Interviewer: What chemical problem does this site pose for a binder?

Designer: It asks for two kinds of chemistry side by side. The target is a DUF1816 domain-containing protein from a bacterium, and the sequence shown may be one domain of it. One part of its site is a greasy helical surface built from target Leu3, Val4, Phe7, Leu8, Leu10 and Leu11, with target Lys6 among them. Next to it run strands carrying charged and polar groups: target Arg24, Glu67, Glu69 and Gln70. A binder has to cover the first without leaving the second unanswered.

Interviewer: Here are the two chains we start from.

Target sequence: MSLVTKFLNLLGIKEQQRLPYWLRITTKVPKCTYYFGPFDTPLEAKTLQAGYIEDLMAEEAQGIHIELEQALEPENLTICEDDDLSD

Starting design: SEEIEEKALKKMAEEARKAIEEVKEKGEPAIRHLLVGGYLALYAIDKNGNIVYARVQPVESPEEAEEIVEENLDRLKKLLQ

Predicted starting complex, target first:
Amino acid sequence: MSLVTKFLNLLGIKEQQRLPYWLRITTKVPKCTYYFGPFDTPLEAKTLQAGYIEDLMAEEAQGIHIELEQALEPENLTICEDDDLSD
Amino acid sequence: SEEIEEKALKKMAEEARKAIEEVKEKGEPAIRHLLVGGYLALYAIDKNGNIVYARVQPVESPEEAEEIVEENLDRLKKLLQ
Repeated sequence: MSLVTKFLNLLGIKEQQRLPYWLRITTKVPKCTYYFGPFDTPLEAKTLQAGYIEDLMAEEAQGIHIELEQALEPENLTICEDDDLSD
Repeated sequence: SEEIEEKALKKMAEEARKAIEEVKEKGEPAIRHLLVGGYLALYAIDKNGNIVYARVQPVESPEEAEEIVEENLDRLKKLLQ
């Protein structure tokens, strides 16, 4: 059971009263944030997580970190920091 | 450990219950965060006292927690409009 799910359960918030789940995946190289979703449950997100990681590894992303959150759809599903390649 | 995690989650829930009641009393939405035992909770409460965003994760430092909060403030403010 995810940390956010345990937190919401302690507050007595039923799963059907919650916003959808999103997988937020960050990478250090390139420095990006990716959102995958929406998911109805943490299990649905967890089931697909490995495929997203595999795709990022195939693109040679490094420093991959994954967090689960509940939110409405993010304004931008991919956010990358500018890499100044002139350096 | 599981003991540290459980204590952190209980403290987070206790503080969130207080924040929900404060929001209900004032009728004003809120964005709250708490760092306990190496765990960050970040959540948004609408004017009716409903949690409409929640995120709980381990962090390696208070500085990491502050970055996460700052990176999400604008998004959470829009969510509460």

How does this minibinder meet the site, and how far can we trust the answers?

Designer: Every structure and every outcome we discuss is computed; none has been measured, so real binding remains unknown. In the starting model, the binder's helix 1 lies on the greasy helices, while its strand 3 runs beside a target strand, with a backbone hydrogen bond between binder Ala54 and target Gln70. Helix 2 adds charged contacts, including one from binder Arg75 to target Glu69.

Interviewer: The first variant is Lys10→Glu/Val56→Ile, one replacement in helix 1 and one in strand 3. How does it compare with the starting design?

Designer: Predicted affinity rises, and the pair becomes the incumbent. Binder Val56 already touches target Leu3, Val4 and Phe7, and Ile56 keeps all three. Residue 10 only grazes target Leu10, whether it is Lys or Glu. Nearby, binder Val52 gains a backbone hydrogen bond with target Leu72. The larger Ile may fill the greasy contact better, but the two changes arrive together, so the credit stays shared.

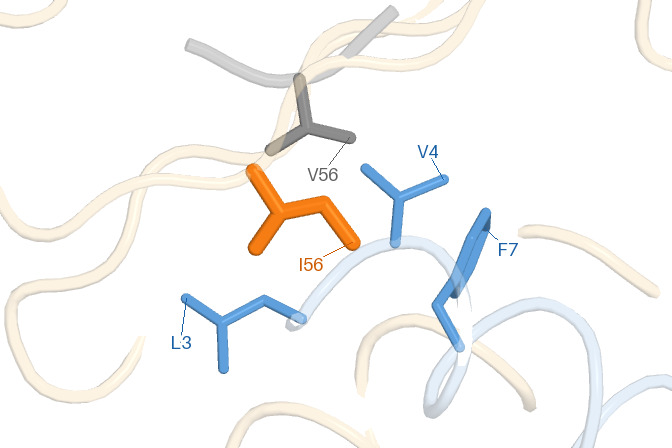
Val56→Ile in strand 3, with the old side chain in gray, the new one in orange and target Leu3, Val4 and Phe7 in blue. Here and below, any dashes link polar atoms that lie close in one sampled model; the text follows the consensus of the predictions, so the two can differ.

Interviewer: Next, on that incumbent, comes Arg17→His/Arg55→Thr. Arg17 is in helix 1 and Arg55 in strand 3. What happens?

Designer: The variant is a poorer predicted binder, so the incumbent stays. There, binder Arg17 hydrogen-bonds to the backbone of target Leu10, and binder Arg55 forms a salt bridge with target Glu67. The model finds no reliable placement for the variant, so its new contacts can't be read. One plausible factor is that Thr is uncharged and cannot replace the salt bridge, though the effect of His17 isn't separated.

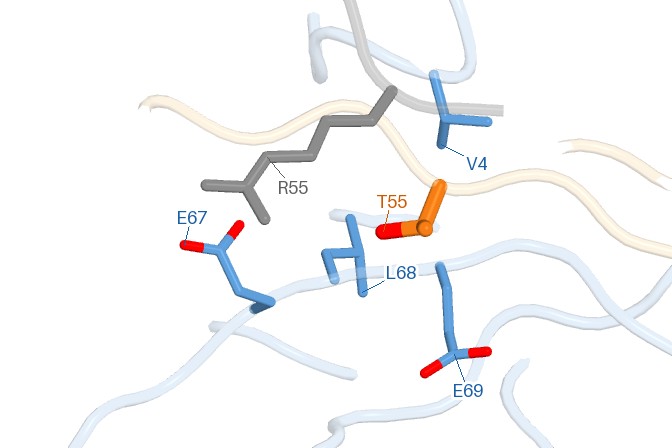
Arg55→Thr in strand 3, shown with target Val4, Glu67, Leu68 and Glu69.

Interviewer: Ala13→Val is a single replacement in the middle of helix 1. Does the incumbent hold?

Designer: It does: Val13 is predicted to weaken binding. Ala13 sits against target Leu10 and Leu11. Val is just as greasy but bulkier, and the variant's pose is too uncertain to show where it goes. The likely inference is that space is short here, since polarity hardly changes.

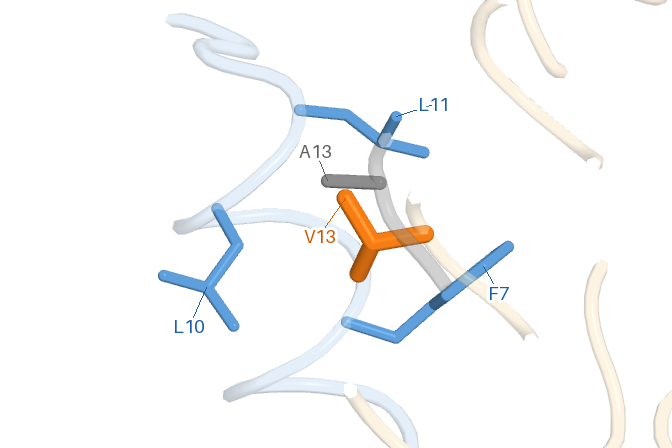
Ala13→Val in helix 1, shown with target Phe7, Leu10 and Leu11.

Interviewer: Position 13 is changed again in Ala13→Met/Arg75→Glu, now together with a charge reversal in helix 2. How does this pair fare?

Designer: The predicted effect is negative, and the incumbent is kept. Its Ala13 touches target Leu10 and Leu11, while its Arg75 forms a salt bridge with target Glu69, despite lying close to the like-charged target Arg24. Glu75 would face Glu69 with the same charge, which probably hurts. Met13 is also larger than Ala, and with no dependable pose the two effects can't be divided.

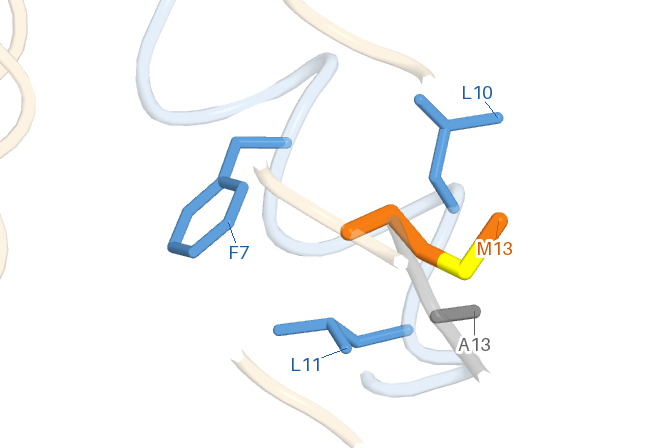
Ala13→Met in helix 1, shown with target Phe7, Leu10 and Leu11.

Interviewer: Ala13→Val/Gln57→Tyr returns to Val13 and adds an aromatic residue in strand 3. Where does it land against the incumbent?

Designer: Predicted affinity is lower, so nothing is carried forward. This time the contacts are visible: Val13 reaches target Phe7 and Leu10, but the whole binder shifts. Binder Glu5 loses its salt bridge with target Lys6, and binder Val52 loses its backbone hydrogen bond with target Leu72. Gln57 had only a marginal contact with target Leu3, and Tyr57 finds no lasting one. Extra bulk at 13 may be accommodated only by moving the binder, though Tyr57 could contribute to the shift.

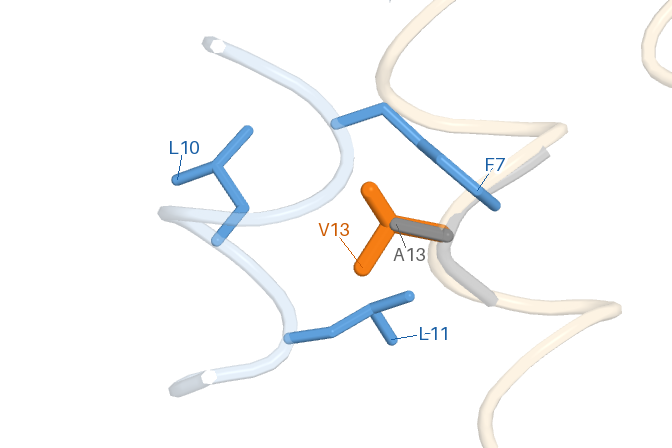
Ala13→Val in helix 1, with the old binder laid onto the new pose and target Phe7, Leu10 and Leu11 drawn.

Interviewer: Now Gly37→Leu/Tyr53→Trp. Gly37 is in a loop and Tyr53 in strand 3. What does the prediction say?

Designer: This variant is a better predicted binder and takes over as the incumbent. Tyr53 lies against target Glu69 and Ala71. Trp53 still covers Ala71 and now hydrogen-bonds to Glu69. Residue 37 has no steady target contact before or after. Trp offers a broader aromatic surface along with a polar N–H group, which suits this mixed spot, but the pair alone doesn't prove that Trp53 earns the gain.

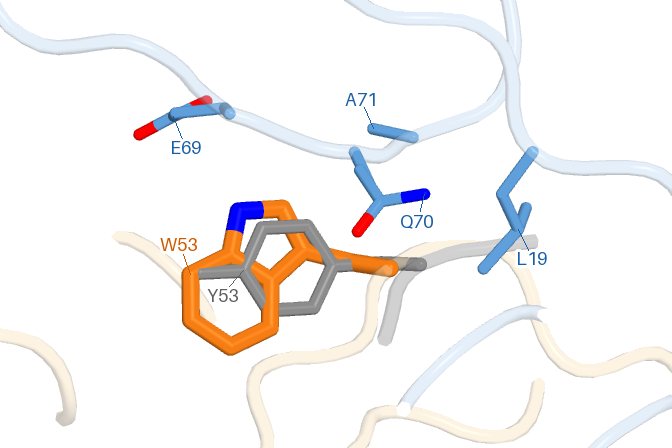
Tyr53→Trp in strand 3, shown with target Leu19, Glu69, Gln70 and Ala71.

Interviewer: Ile51→Ser puts a small polar side chain in the loop just before strand 3. Is the new incumbent displaced?

Designer: No, Ser51 is predicted to weaken binding. Ile51 rests on target Phe7 and Leu8. Ser51 has only glancing contacts, with target Leu11, Leu19, Pro20 and Leu72, and the pose moves. Binder Tyr43 loses target Phe7, and binder Val52 trades its backbone hydrogen bond with target Leu72 for one with target Glu73. Ser probably gives too little greasy surface to hold this corner in place.

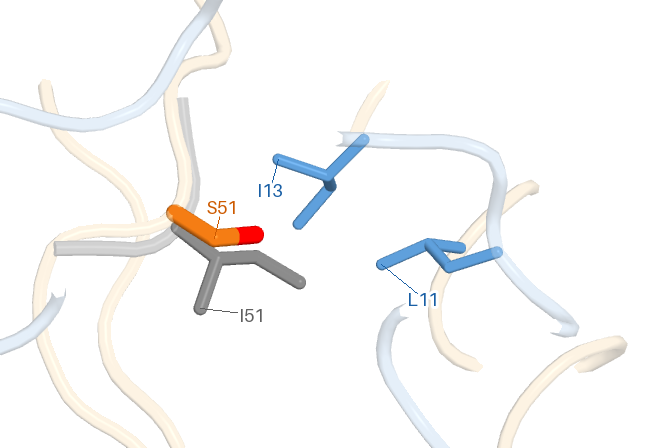
Ile51→Ser in the loop, with the old binder laid onto the new pose and target Leu11 and Ile13 drawn.

Interviewer: Tyr39→Trp/Ala54→Leu enlarges two side chains, one in strand 2 and one in strand 3. How does it compare?

Designer: Predicted affinity falls sharply, and the incumbent stands. In it, binder Tyr39 touches target Leu3. Binder Ala54 touches target Val4 and shares backbone hydrogen bonding with target Gln70. The variant has no trustworthy pose, so neither new side chain can be placed. Leu54 may be too bulky for a position so close to the target strand, but this pair can't say which replacement does the damage.

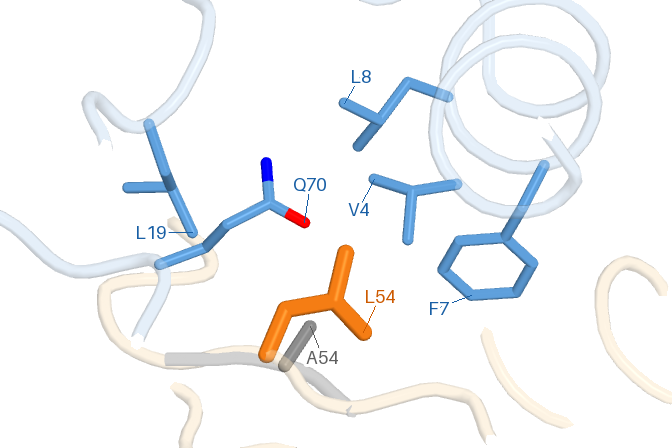
Ala54→Leu in strand 3, shown with target Val4, Phe7, Leu8, Leu19 and Gln70.

Interviewer: Staying in strand 3, the next variant is Val52→Ser/Arg55→Pro. What becomes of it?

Designer: It is a far poorer predicted binder than the incumbent, which remains. Val52 covers target Leu72 and hydrogen-bonds with it backbone to backbone, while Arg55 has its salt bridge with target Glu67. The model gives no clear picture of the replacements. Ser is less greasy than Val, and Pro carries no charge for Glu67, so both could plausibly contribute.

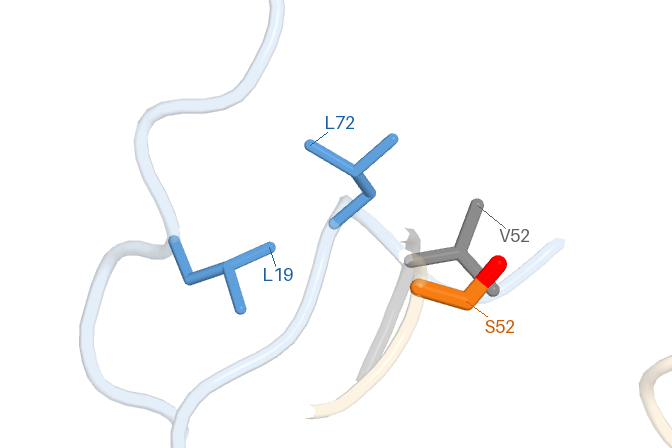
Val52→Ser in strand 3, with the variant laid onto the earlier design's pose and target Leu19 and Leu72 drawn.

Interviewer: Ile51→Val/Ala54→Asp trims the loop residue and places a negative charge in strand 3. Does that help or hurt?

Designer: It hurts: the predicted effect is strongly negative, and the incumbent is unchanged. Ile51 covers target Phe7 and Leu8, and Ala54 sits against target Val4. The variant's own contacts remain unresolved. A charged Asp beside greasy Val4 is the likelier burden, since Val51 stays apolar, but the pair leaves that unproven.

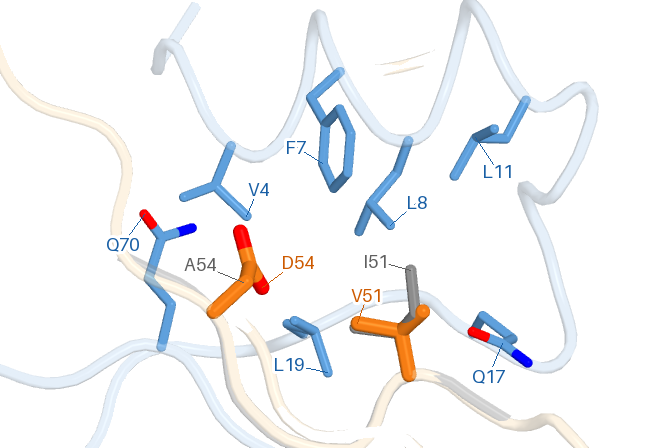
Ile51→Val and Ala54→Asp, with the variant laid onto the earlier design's pose and target Val4, Phe7, Leu8, Leu11, Gln17, Leu19 and Gln70 drawn.

Interviewer: Now Tyr39→Trp appears alone, in strand 2, with Ala54 left as it is. What is the outcome?

Designer: Predicted affinity rises by a large margin, and Trp39 joins the incumbent. Like Tyr39, it lies against target Leu3. Elsewhere, binder Ile20 gains target Ile13, and the backbone of binder Ile51 hydrogen-bonds to target Gln16, while binder Ala16 loses target Leu11. Trp's larger aromatic surface probably suits Leu3. The result also points to Leu54 as the source of the earlier pair's trouble, because Trp39 alone helps the same parent design.

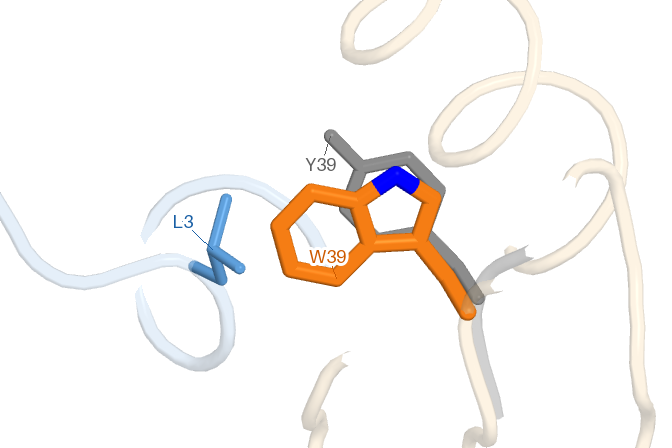
Tyr39→Trp in strand 2, shown with target Leu3.

Interviewer: Ile56→Val/Arg75→Ser restores the original strand 3 residue and removes a charge from helix 2. How does it fare?

Designer: Predicted affinity drops steeply, so both incumbent residues stay. Val56 keeps contact with target Leu3, Val4 and Phe7, just as Ile56 does. The visible loss is at 75, where Arg75's salt bridge with target Glu69 disappears and Ser75 merely brushes target Arg24. Losing that charge pairing is a reasonable explanation, though the smaller Val56 may also cost something.

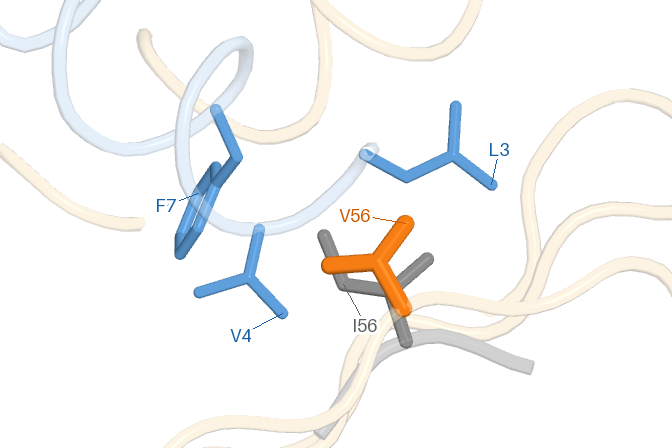
Ile56→Val in strand 3, shown with target Leu3, Val4 and Phe7.

Interviewer: Glu10→Ala removes the charge introduced in helix 1 by the first variant. Does it matter?

Designer: Hardly: predicted affinity is essentially unchanged, and the incumbent is retained. Both Glu10 and Ala10 make only slight contact with target Leu10. The charge at this position therefore seems to count for little. That fits Ile56 having done most of the work in the first pair, without proving it.

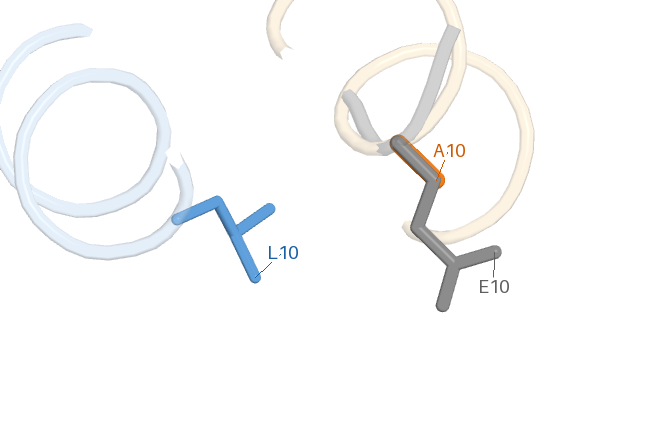
Glu10→Ala in helix 1, shown with target Leu10.

Interviewer: Trp53→Tyr reverses one replacement in strand 3 while Leu37 stays. What does that tell us?

Designer: This variant is a much poorer predicted binder, and Trp53 stays in the incumbent. Trp53 hydrogen-bonds to target Glu69 and lies against Glu69 and target Ala71. No firm pose emerges for Tyr53. Because only this residue changes, the comparison isolates a preference for Trp in the present design, probably for its larger aromatic surface.

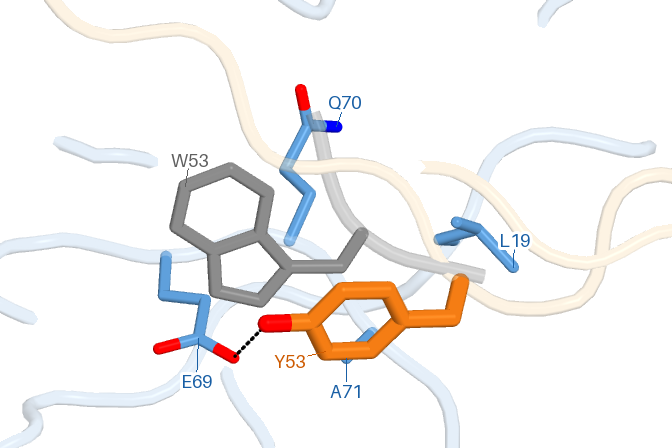
Trp53→Tyr in strand 3, shown with target Leu19, Glu69, Gln70 and Ala71.

Interviewer: Ala13→Leu/Ala16→Asn changes two small residues in helix 1. Where does the prediction fall?

Designer: Far below the incumbent in predicted affinity, so both Ala residues remain. Ala13 touches target Leu10, and Ala16 touches target Phe7. The model can't settle the variant's contacts. Leu13 adds bulk and Asn16 puts a polar group near Phe7; either could be at fault.

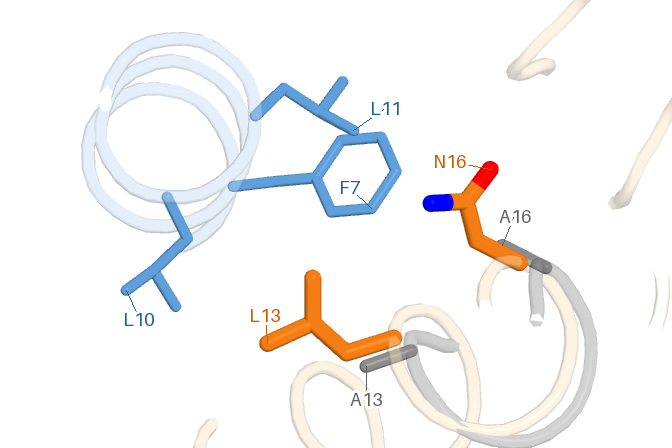
Ala13→Leu and Ala16→Asn in helix 1, shown with target Phe7, Leu10 and Leu11.

Interviewer: Glu5→Met swaps a charged side chain for a greasy one near the start of helix 1. Is there an effect?

Designer: Almost none: predicted affinity stays level, and the incumbent keeps Glu5. Both residues touch target Leu3, but Met5 gives up the salt bridge with target Lys6. Met's greasy surface may compensate for the lost charge pairing.

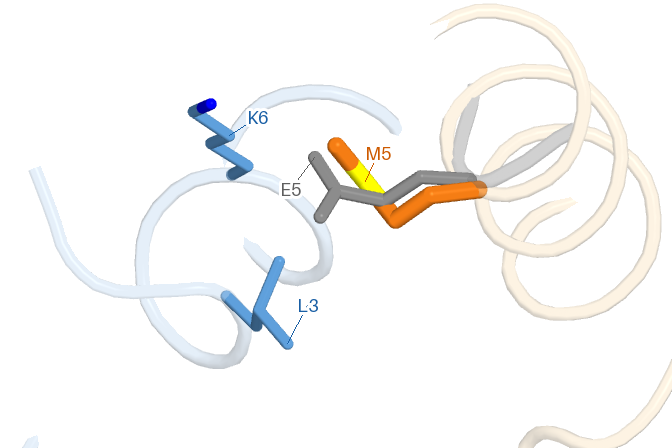
Glu5→Met in helix 1, shown with target Leu3 and Lys6.

Interviewer: And Val52→Asp/Arg55→Trp, both in strand 3?

Designer: The pair is predicted to weaken binding severely, so the incumbent survives. It loses Val52, which covers target Leu72, and Arg55, which pairs with target Glu67. The new side chains have no reliable placement. Asp is charged where Val met a greasy residue, and Trp cannot supply Arg's positive charge; their shares remain unknown.

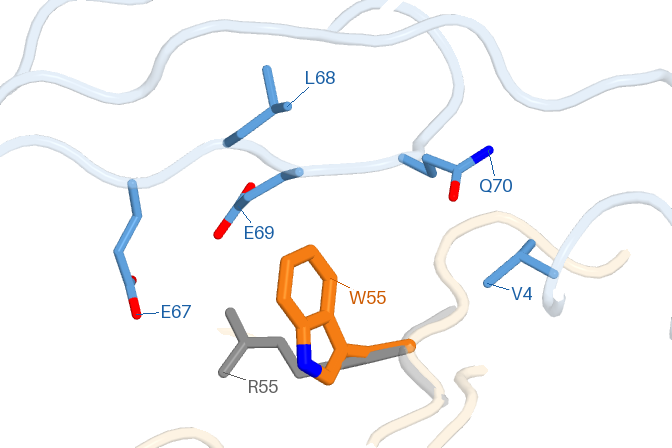
Arg55→Trp in strand 3, with the variant laid onto the earlier design's pose and target Val4, Glu67, Leu68, Glu69 and Gln70 drawn.

Interviewer: Which design is the overall best, then?

Designer: The one carrying Lys10→Glu, Val56→Ile, Gly37→Leu, Tyr53→Trp and Tyr39→Trp. Its predicted affinity is far higher than the starting design's.

Final design: SEEIEEKALEKMAEEARKAIEEVKEKGEPAIRHLLVLGWLALYAIDKNGNIVWARIQPVESPEEAEEIVEENLDRLKKLLQ

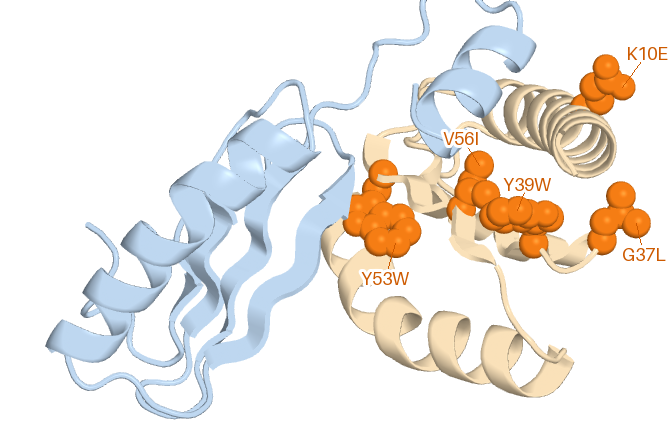
The whole final complex, with the target in pale blue, the binder in pale orange and the side chains that differ from the start as orange spheres.

Interviewer: What does this target want from a binder?

Designer: The predictions favor broad aromatic residues at two binder positions: Trp39 against target Leu3, and Trp53 beside target Glu69 and Ala71. Each is supported by a replacement made alone. They also favor greasy Ile51 over Ser in the loop, and small Ala13 in helix 1, where Val alone does worse and the larger residues fail in pairs. Ala54 should stay small and uncharged: Leu54 is implicated by comparison with Trp39 alone, while the case against Asp54 is less certain.

Other lessons are softer. Ile56 suits the greasy patch of target Leu3, Val4 and Phe7, but its benefit over Val is never isolated. Keeping Val52 against target Leu72, Arg55 near Glu67 and Arg75 near Glu69 is sensible, since every variant that alters them is predicted to do worse, always with a second change present. Arg17 and Ala16 carry the same doubt. Positions 5 and 10 look tolerant of the replacements tried alone. What to avoid, on this evidence, is extra bulk at 13 or 54, a polar residue at 51, and giving up the positive charges that face the target's acidic strand.